The target was a toxin from Alteromonadales.

Target sequence: MAKYRLSTAADQDFEQLFGYGIDNFGLAQAKSYVDGLIIQFQSIAENPLHYQAVDHIRKGYRRSVYGKHAIYYLVSSDCVDVMRILRAENLKAAFE

Starting nanobody, numbered sequentially along the chain: QVQLQESGGGLVQPGGSLRLSCAASGDLSIMKRVGWYRQAPGHQRELVAVKPKKIDPAYTESVKGRFTISRDNARKMVYLQMNSLKPEDTAVYYCNAANYDSPGPGGKPYEYWGQGTQVTVSS

A model of the two together, with the target as the first chain:
């Protein structure tokens, strides 16, 4: 059974991107986007080694892209920990 | 993980008010989003209101200024205050909650649904 969890930081990233989407694109589009993002979390959990390793950014991290966001995660024993959900253009600031 | 049960529906005249309640069994505080949907006969279910955990509620355009969603995690309740009701608000209203932490069994991943409560606005 594939599992994932959101870290505290990733949970905050999710809330912020949802709020941004509501403010800028409206409720329906924001809901559709975050529903797709959740499906991407499922896809990561089902095939955790499918997406690119990004050790040069943070040791042990992997990255999957959904829409305008990069999902950074770690693979533990039967679980994926989603660590951050960041807009691609702001990657440097998020890891400083 | 959570079961939802709506109440507070009924028959009301145009311009009237109703307060829908949604009781949760289980830990509502882990739900990242709560919301209300409605479905009128012959129409698809539509999103009415959503309250994310830490950000302000949002509403579909046709109910802005008239409806207010709230949640009380301590009492395990979700509410929808409906004012200035119109005949076009007639529908079955469904409470909804979502958890993003892992895949759930709901119709959409990670969503839990109530059985619905009928609201009828008729003169």
């Amino acid at each position: 059974m594939a599992k994932y969890r959101l870290s505290t930081a990733a949970d905050q990233d999710f809330e912020q991107l949802f709020g941004y989407g509501i403010d800028n694109f409206g409720l329906a589009q924001a809901k559709s986007y975050v529903d797709g993002l959740i499906i991407q979390f499922q896809s990561i959990a089902e095939n955790p080694l499918h997406y690119q390793a990004v050790d040069h950014i943070r040791k042990g991290y992997r990255r999957s892209v959904y829409g305008k966001h990069a999902i950074y995660y770690l693979v533990s024993s039967d679980c994926v920990d989603v660590m951050r959900i960041l807009r691609a253009e702001n990657l440097k600031a998020a890891f400083e | 993980q959570v079961q939802l049960q709506e109440s507070g529906g009924g028959l009301v005249q145009p311009g009237g008010s109703l307060r829908l309640s949604c009781a949760a069994s289980g830990d509502l505080s882990i739900m990242k989003r709560v919301g209300w949907y409605r479905q009128a006969p012959g129409h698809q279910r539509e999103l009415v209101a959503v309250k994310p955990k830490k950000i302000d509620p949002a509403y579909t355009e046709s109910v802005k200024g008239r409806f207010t969603i709230s949640r009380d995690n301590a009492r395990k309740m979700v509410y929808l205050q409906m004012n200035s009701l119109k005949p076009e608000d007639t529908a079955v209203y469904y409470c909804n909650a979502a958890n993003y932490d892992s895949p759930g069994p709901g119709g959409k991943p990670y969503e839990y649904w109530g059985q619905g409560t009928q609201v009828t606005v008729s003169s």

All structures and binding outcomes here were predicted by computer, not measured.

The first candidate changed the nanobody's arginine 33 to lysine and tyrosine 100 to aspartate. In CDR1, Arg33 had lain against target Phe18 and Lys31 and formed a salt bridge with Asp35. In CDR3, Tyr100 had contacted target Phe14 and Ile38, with a backbone hydrogen bond to Tyr4. Predicted binding was far weaker, and no reliable pose emerged. A carboxylate probably suited that hydrophobic patch poorly, though the lysine may also have contributed.

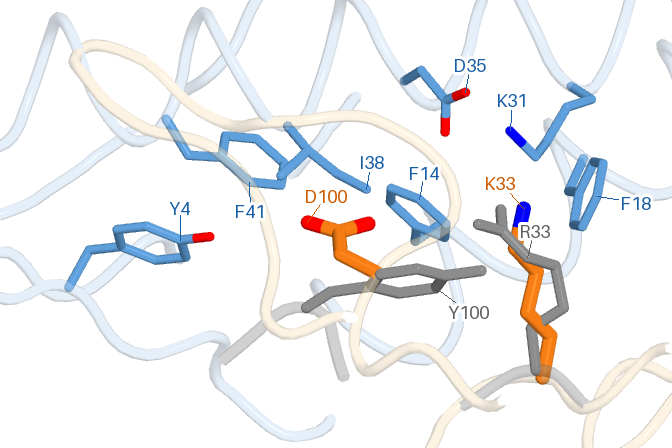
Arginine 33 to lysine and tyrosine 100 to aspartate, overlaid on the parent's pose near target Phe14, Phe18 and Asp35, with old side chains gray, new ones orange and target residues blue. Throughout, dashed lines are the polar contacts of just the one model drawn; the description keeps to bonds found in a majority of the models.

Next came isoleucine 55 to leucine and tyrosine 110 to proline. Ile55, in CDR2, had grazed target Glu15, Phe18, Gly19 and Ile22, while Tyr110, in CDR3, had no consistent contact. Computed binding went down. The complex was too uncertain to interpret, although proline could have distorted the loop.

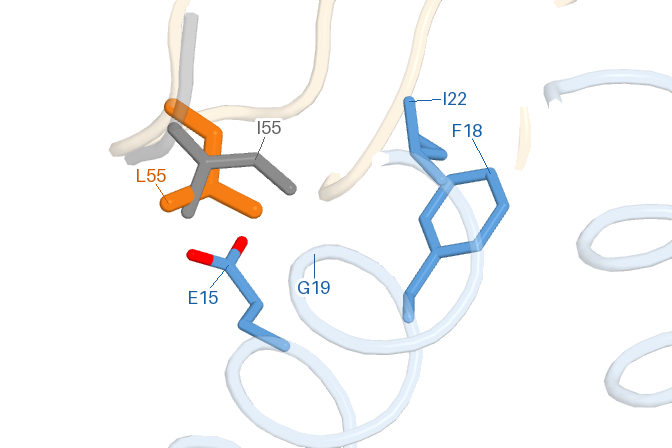
Isoleucine 55 to leucine, with target Glu15, Phe18, Gly19 and Ile22.

Isoleucine 55 to leucine was then paired with proline 109 to leucine, at a CDR3 position that had brushed target Ile39 and Gln42. This candidate was predicted to bind more weakly and had no dependable placement. The shared Leu55 suggested that isoleucine's branching mattered, but it was never tested alone.

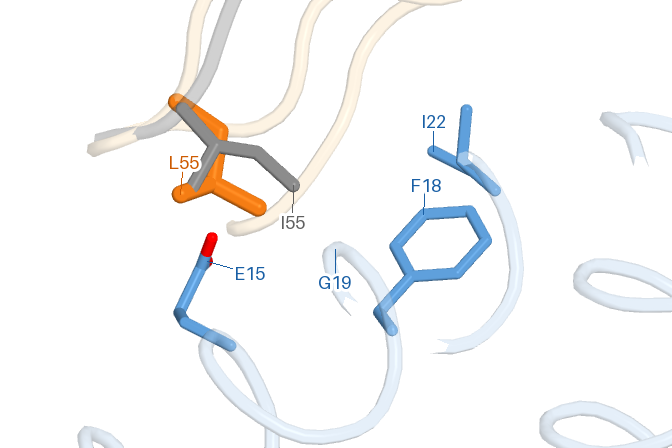
Isoleucine 55 to leucine beside target Glu15, Phe18 and Ile22.

Another candidate combined lysine 53 to arginine with tyrosine 100 to methionine. Lys53, in CDR2, had made a backbone hydrogen bond to target Glu15, and Tyr100 had met target Tyr4, Phe14 and Ile38. The modelled interface deteriorated. Arg53 exchanged that bond for a salt bridge with target Asp11, while Met100 kept tyrosine's partners. Either the lost bond or the replacement of a rigid ring by a flexible chain could have outweighed the new charge pair.

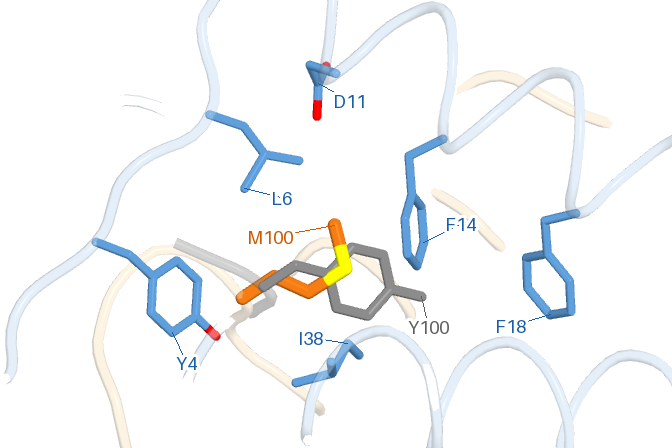
Tyrosine 100 to methionine, with target Tyr4, Phe14 and Ile38.

Tyrosine 110 to lysine came with glutamate 111 to asparagine. Tyr110 had no regular partner, whereas Glu111 had formed a salt bridge with target Lys31, close to the like-charged Asp35. The pair was computed to be highly unfavorable, leaving the pose unresolved. Removing an acid and adding a base plausibly made this stretch of CDR3 a poor match for the target's lysine.

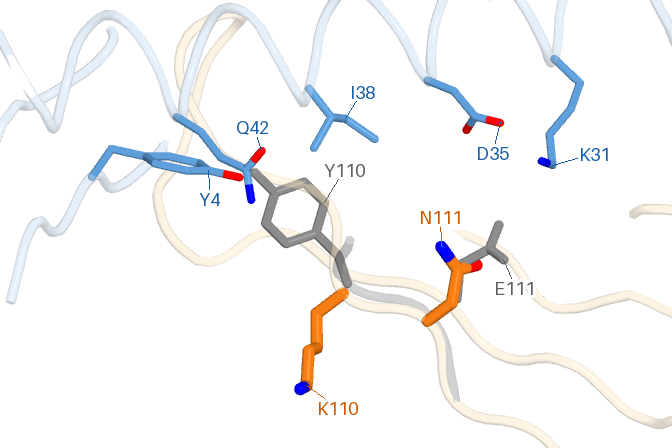
Tyrosine 110 to lysine and glutamate 111 to asparagine, overlaid on the parent's pose near target Lys31 and Asp35.

In CDR2, proline 52 to threonine was tested with alanine 58 to methionine. Pro52 had rested on target Phe18, and Ala58 on Ile22 and Leu27. Predicted binding was weaker, with no trustworthy pose. Methionine may have crowded a space that fitted alanine, or threonine may have been too polar for the phenyl ring.

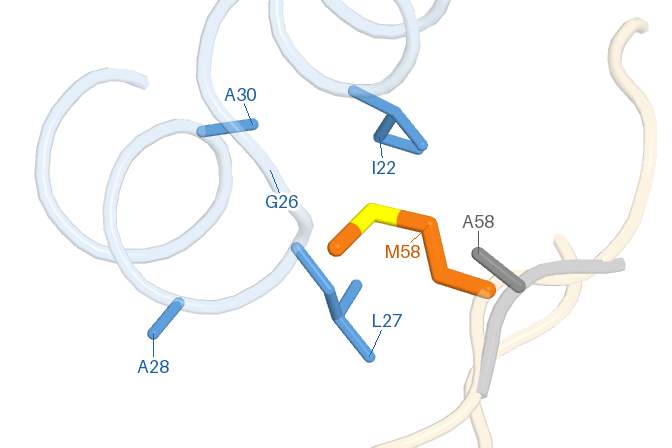
Alanine 58 to methionine, overlaid on the parent's pose near target Ile22 and Leu27.

The following candidate carried tyrosine 59 to aspartate in CDR2 and serine 102 to phenylalanine in CDR3. Tyr59 had only skimmed target Leu27, and Ser102 target Tyr4. Computed binding fell sharply, and the nanobody could not be placed with confidence. Such marginal contacts did not explain the loss.

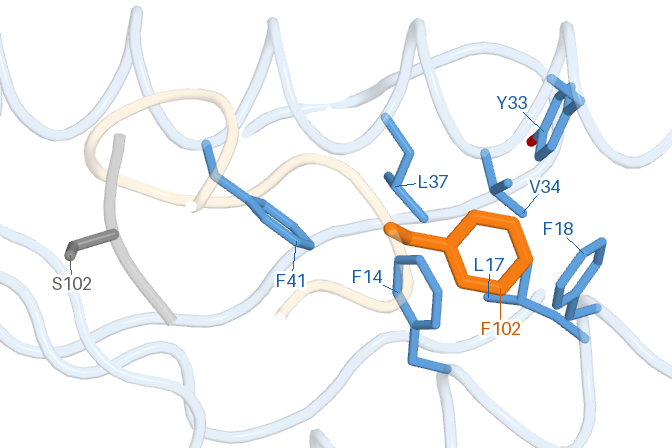
Serine 102 to phenylalanine, overlaid on the parent's pose, with target Phe14, Phe18 and Val34.

Serine 102 to glutamate was combined with proline 103 to phenylalanine. Ser102 had been at the edge of target Tyr4, and Pro103 had sat against Tyr4 and Gln42. The candidate was predicted to bind more tightly and became the parent. Glu102 lightly touched target Lys3, Tyr4 and Arg5. Phe103 kept proline's partners and added a backbone-to-backbone hydrogen bond with target Tyr4, while the nanobody's Asp101 gained one with target Leu6. Proline lacks an amide hydrogen, so replacing it probably helped CDR3 pair with this strand, whose basic residues may also have suited glutamate.

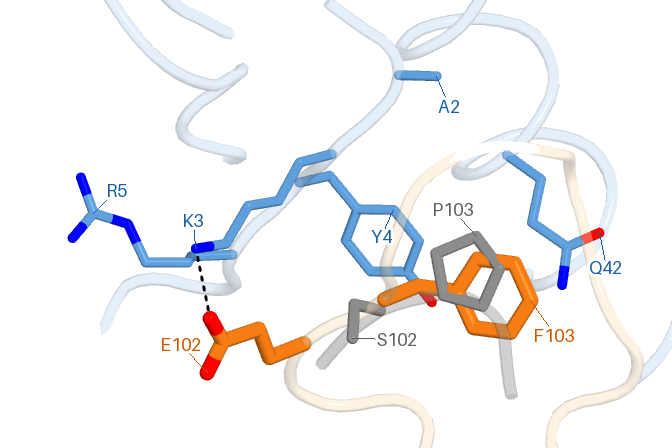
Serine 102 to glutamate and proline 103 to phenylalanine, with target Lys3, Tyr4, Arg5 and Gln42.

Glycine 104 to tyrosine and glycine 107 to tyrosine followed, both in CDR3. Gly104 had brushed target Ala2, and Gly107 had no lasting contact. The modelled interface deteriorated greatly, and no clear pose remained. The bulky rings may have clashed or prevented a turn that needed glycine's flexibility.

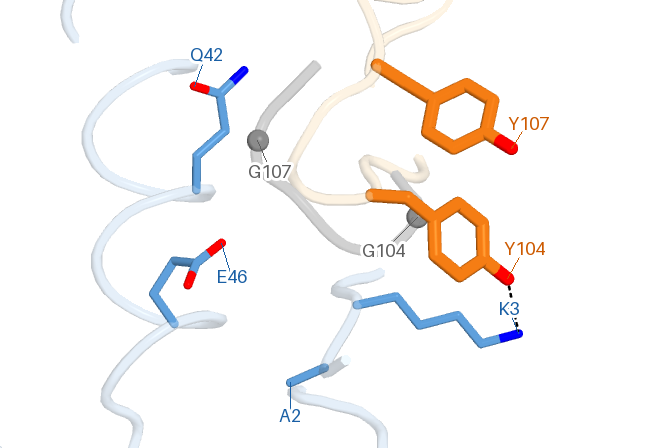
Glycine 104 to tyrosine and glycine 107 to tyrosine, with target Ala2, Lys3, Gln42 and Glu46.

Proline 52 to leucine was then joined with glycine 107 to aspartate. Pro52 had contacted target Phe18, while Gly107 had no steady partner. Computed binding went up, and both substitutions were carried forward. Leu52 reached target Glu15 as well as Phe18, and the nanobody's Ile55 settled against Glu15 with a backbone hydrogen bond. Asp107 made no consistent contact here. Nanobody Asp101 traded its backbone pairing with target Leu6 for another hydrogen bond to that backbone, and it no longer sat close to the like-charged target Asp11. Better coverage of the helix by leucine was a plausible cause, though neither substitution was isolated.

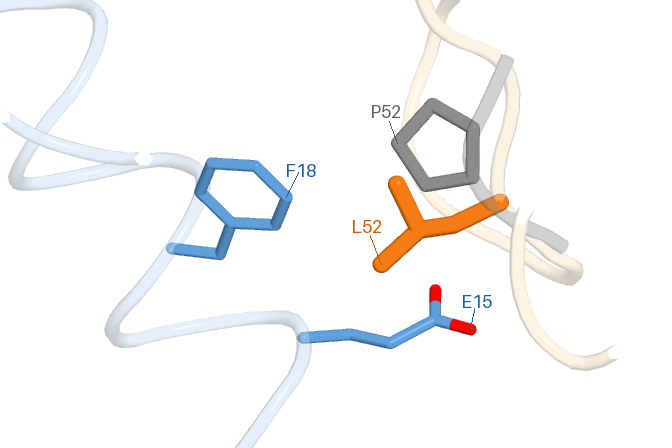
Proline 52 to leucine, with target Glu15 and Phe18.

The next candidate introduced tyrosine 100 to threonine and glutamate 102 to phenylalanine. In this parent, Tyr100 had contacted target Leu6, Phe14 and Ile38 and hydrogen-bonded to Tyr4. Glu102 had paired with the backbone of target Tyr4 and leaned on Arg5. Binding was predicted to be much weaker. Thr100 only grazed target Leu6, Asp11 and Phe14, and Phe102 lay against Tyr4 and Ile38 without the backbone bond. The nanobody's Asp101 lost target Leu6, and its Pro105 lost target Met1. Apparently the hydrophobic patch was underfilled and the strand pairing disrupted.

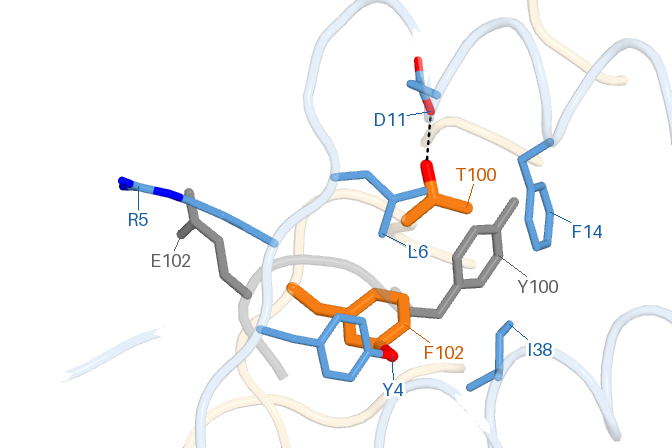
Tyrosine 100 to threonine and glutamate 102 to phenylalanine, with target Tyr4, Arg5, Leu6, Phe14 and Ile38.

Lysine 54 to leucine was tested with phenylalanine 103 to isoleucine. Lys54, in CDR2, had touched target Glu15 and made a backbone hydrogen bond to it. Phe103 had rested on target Tyr4 and Gln42, without a backbone bond in this parent. The modelled interface improved, making this the new parent. Leu54 kept the Glu15 interactions and added target Gln12. Ile103 retained both neighbors and paired with the backbone of target Tyr4, although nanobody Tyr110 lost a hydrogen bond to target Asp35. Isoleucine's preference for extended backbones may have helped, as may leucine's broader contact.

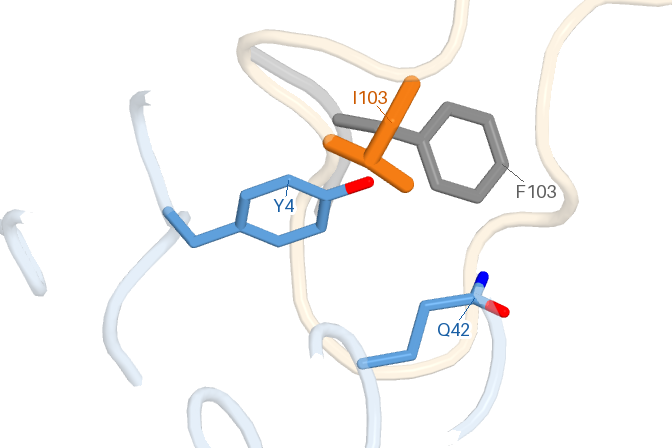
Phenylalanine 103 to isoleucine, with target Tyr4 and Gln42.

Leucine 52 to proline and isoleucine 103 to proline restored two starting residues. Leu52 had covered target Glu15 and Phe18, and Ile103 had contacted Gln42 and paired with Tyr4. Predicted binding was far weaker. Pro52 kept only target Phe18, and Pro103 touched Lys3 and Tyr4 without a hydrogen bond. The nanobody's Asp101 and Glu102 also lost their bonds to the target strand, which new contacts from its Ala58 and Tyr100 did not offset. This supported the value of strand pairing, though both prolines could have contributed.

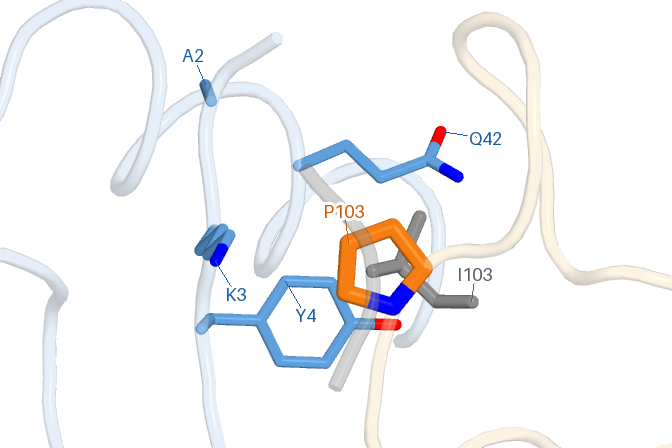
Isoleucine 103 to proline, with target Lys3, Tyr4 and Gln42.

Tyrosine 59 to tryptophan accompanied tyrosine 100 to phenylalanine. Tyr59 had grazed target Leu27, and Tyr100 had engaged Tyr4, Phe14 and Ile38. The combination was computed to be strongly unfavorable. Both new residues kept those contacts, and the nanobody's Val50 and Leu52 even gained target Phe18 and Phe14, respectively. The contacts left the result unexplained; either the missing hydroxyl or tryptophan's bulk might have mattered.

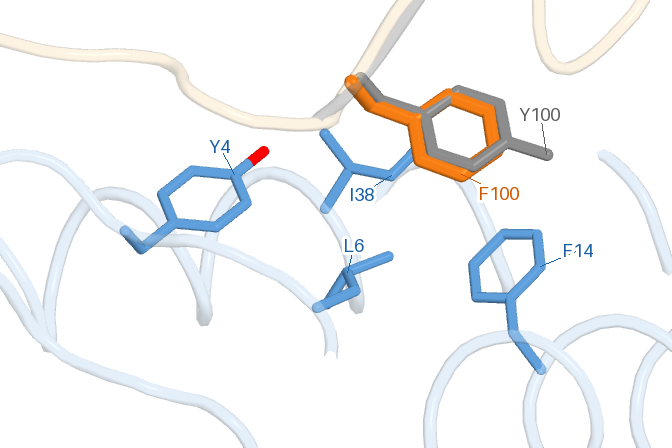
Tyrosine 100 to phenylalanine, with target Tyr4, Leu6, Phe14 and Ile38.

Glutamate 102 to valine was paired with isoleucine 103 to proline. Both old residues had bonded to the backbone of target Tyr4, with Glu102 also against Arg5 and Ile103 against Gln42. Computed binding went down. Val102 kept its backbone bond but lost target Arg5, and Pro103 merely rested on Tyr4. Nanobody Arg33 lost its salt bridge with target Asp35, and Asp101 loosened from target Leu6. Proline again appeared to interrupt the pairing, although valine's share was unknown.

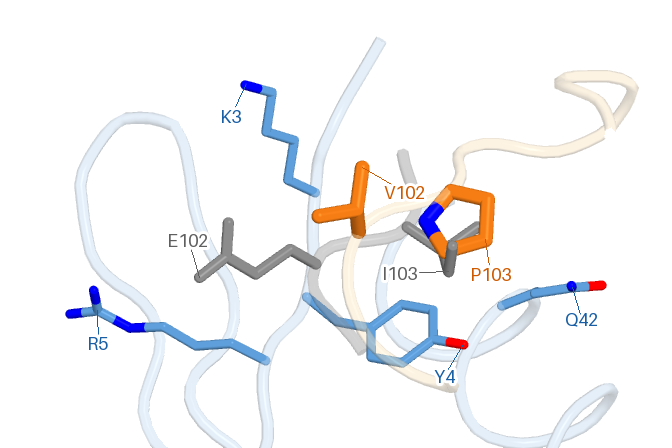
Glutamate 102 to valine and isoleucine 103 to proline, with target Tyr4, Arg5 and Gln42.

Tyrosine 59 to isoleucine came with glutamate 102 to serine. Tyr59 had skimmed target Leu27, while Glu102 had paired with Tyr4 and contacted Arg5. This candidate was predicted to bind more weakly. Ile59 still brushed target Leu27, and Ser102 kept the pairing and added a hydrogen bond to the Tyr4 backbone, but it lost Arg5. The nanobody's Ile103 lost its backbone bond, and its Arg33 lost the salt bridge with target Asp35. Glutamate may have held the loop in better alignment, though Ile59 could also have been responsible.

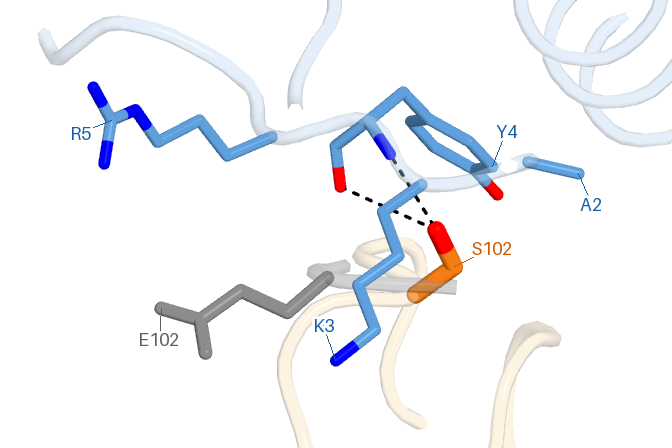
Glutamate 102 to serine, with target Lys3, Tyr4 and Arg5.

The best design carried proline 52 to leucine, lysine 54 to leucine, serine 102 to glutamate, proline 103 to isoleucine and glycine 107 to aspartate. It was predicted to bind far more tightly than the starting nanobody, with moderate confidence in its interface.

Final sequence: QVQLQESGGGLVQPGGSLRLSCAASGDLSIMKRVGWYRQAPGHQRELVAVKLKLIDPAYTESVKGRFTISRDNARKMVYLQMNSLKPEDTAVYYCNAANYDEIGPGDKPYEYWGQGTQVTVSS

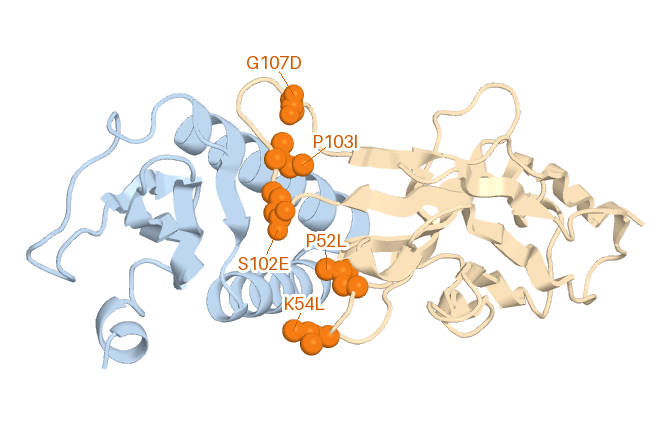
The whole final complex, with the target pale blue, the nanobody pale orange and side chains that differ from the start as orange spheres.

Overall, the predictions favored a CDR3 running along the target strand from Tyr4 to Leu6, with nanobody Asp101 bonded to the Leu6 backbone, an acidic Glu102 beside target Arg5, and a hydrophobic residue at 103 capable of backbone pairing. They favored tyrosine at 100 against target Phe14 and Ile38. On the helix bearing target Gln12, Glu15 and Phe18, they favored leucines at 52 and 54 and CDR2 backbone hydrogen bonds to Glu15. Nanobody Leu47, Val50 and Ala58 supplied nonpolar cover for target Leu27 and Ile22, while the basic Lys32 and Arg33 paired with target Asp11 and Asp35.

The predictions argued against proline at 103, phenylalanine at 102, leucine at 55, bulky rings at 104 and 107 together, and replacing Tyr59, Tyr100 or Glu111. Because every candidate carried paired substitutions, these preferences remained inferences rather than isolated effects.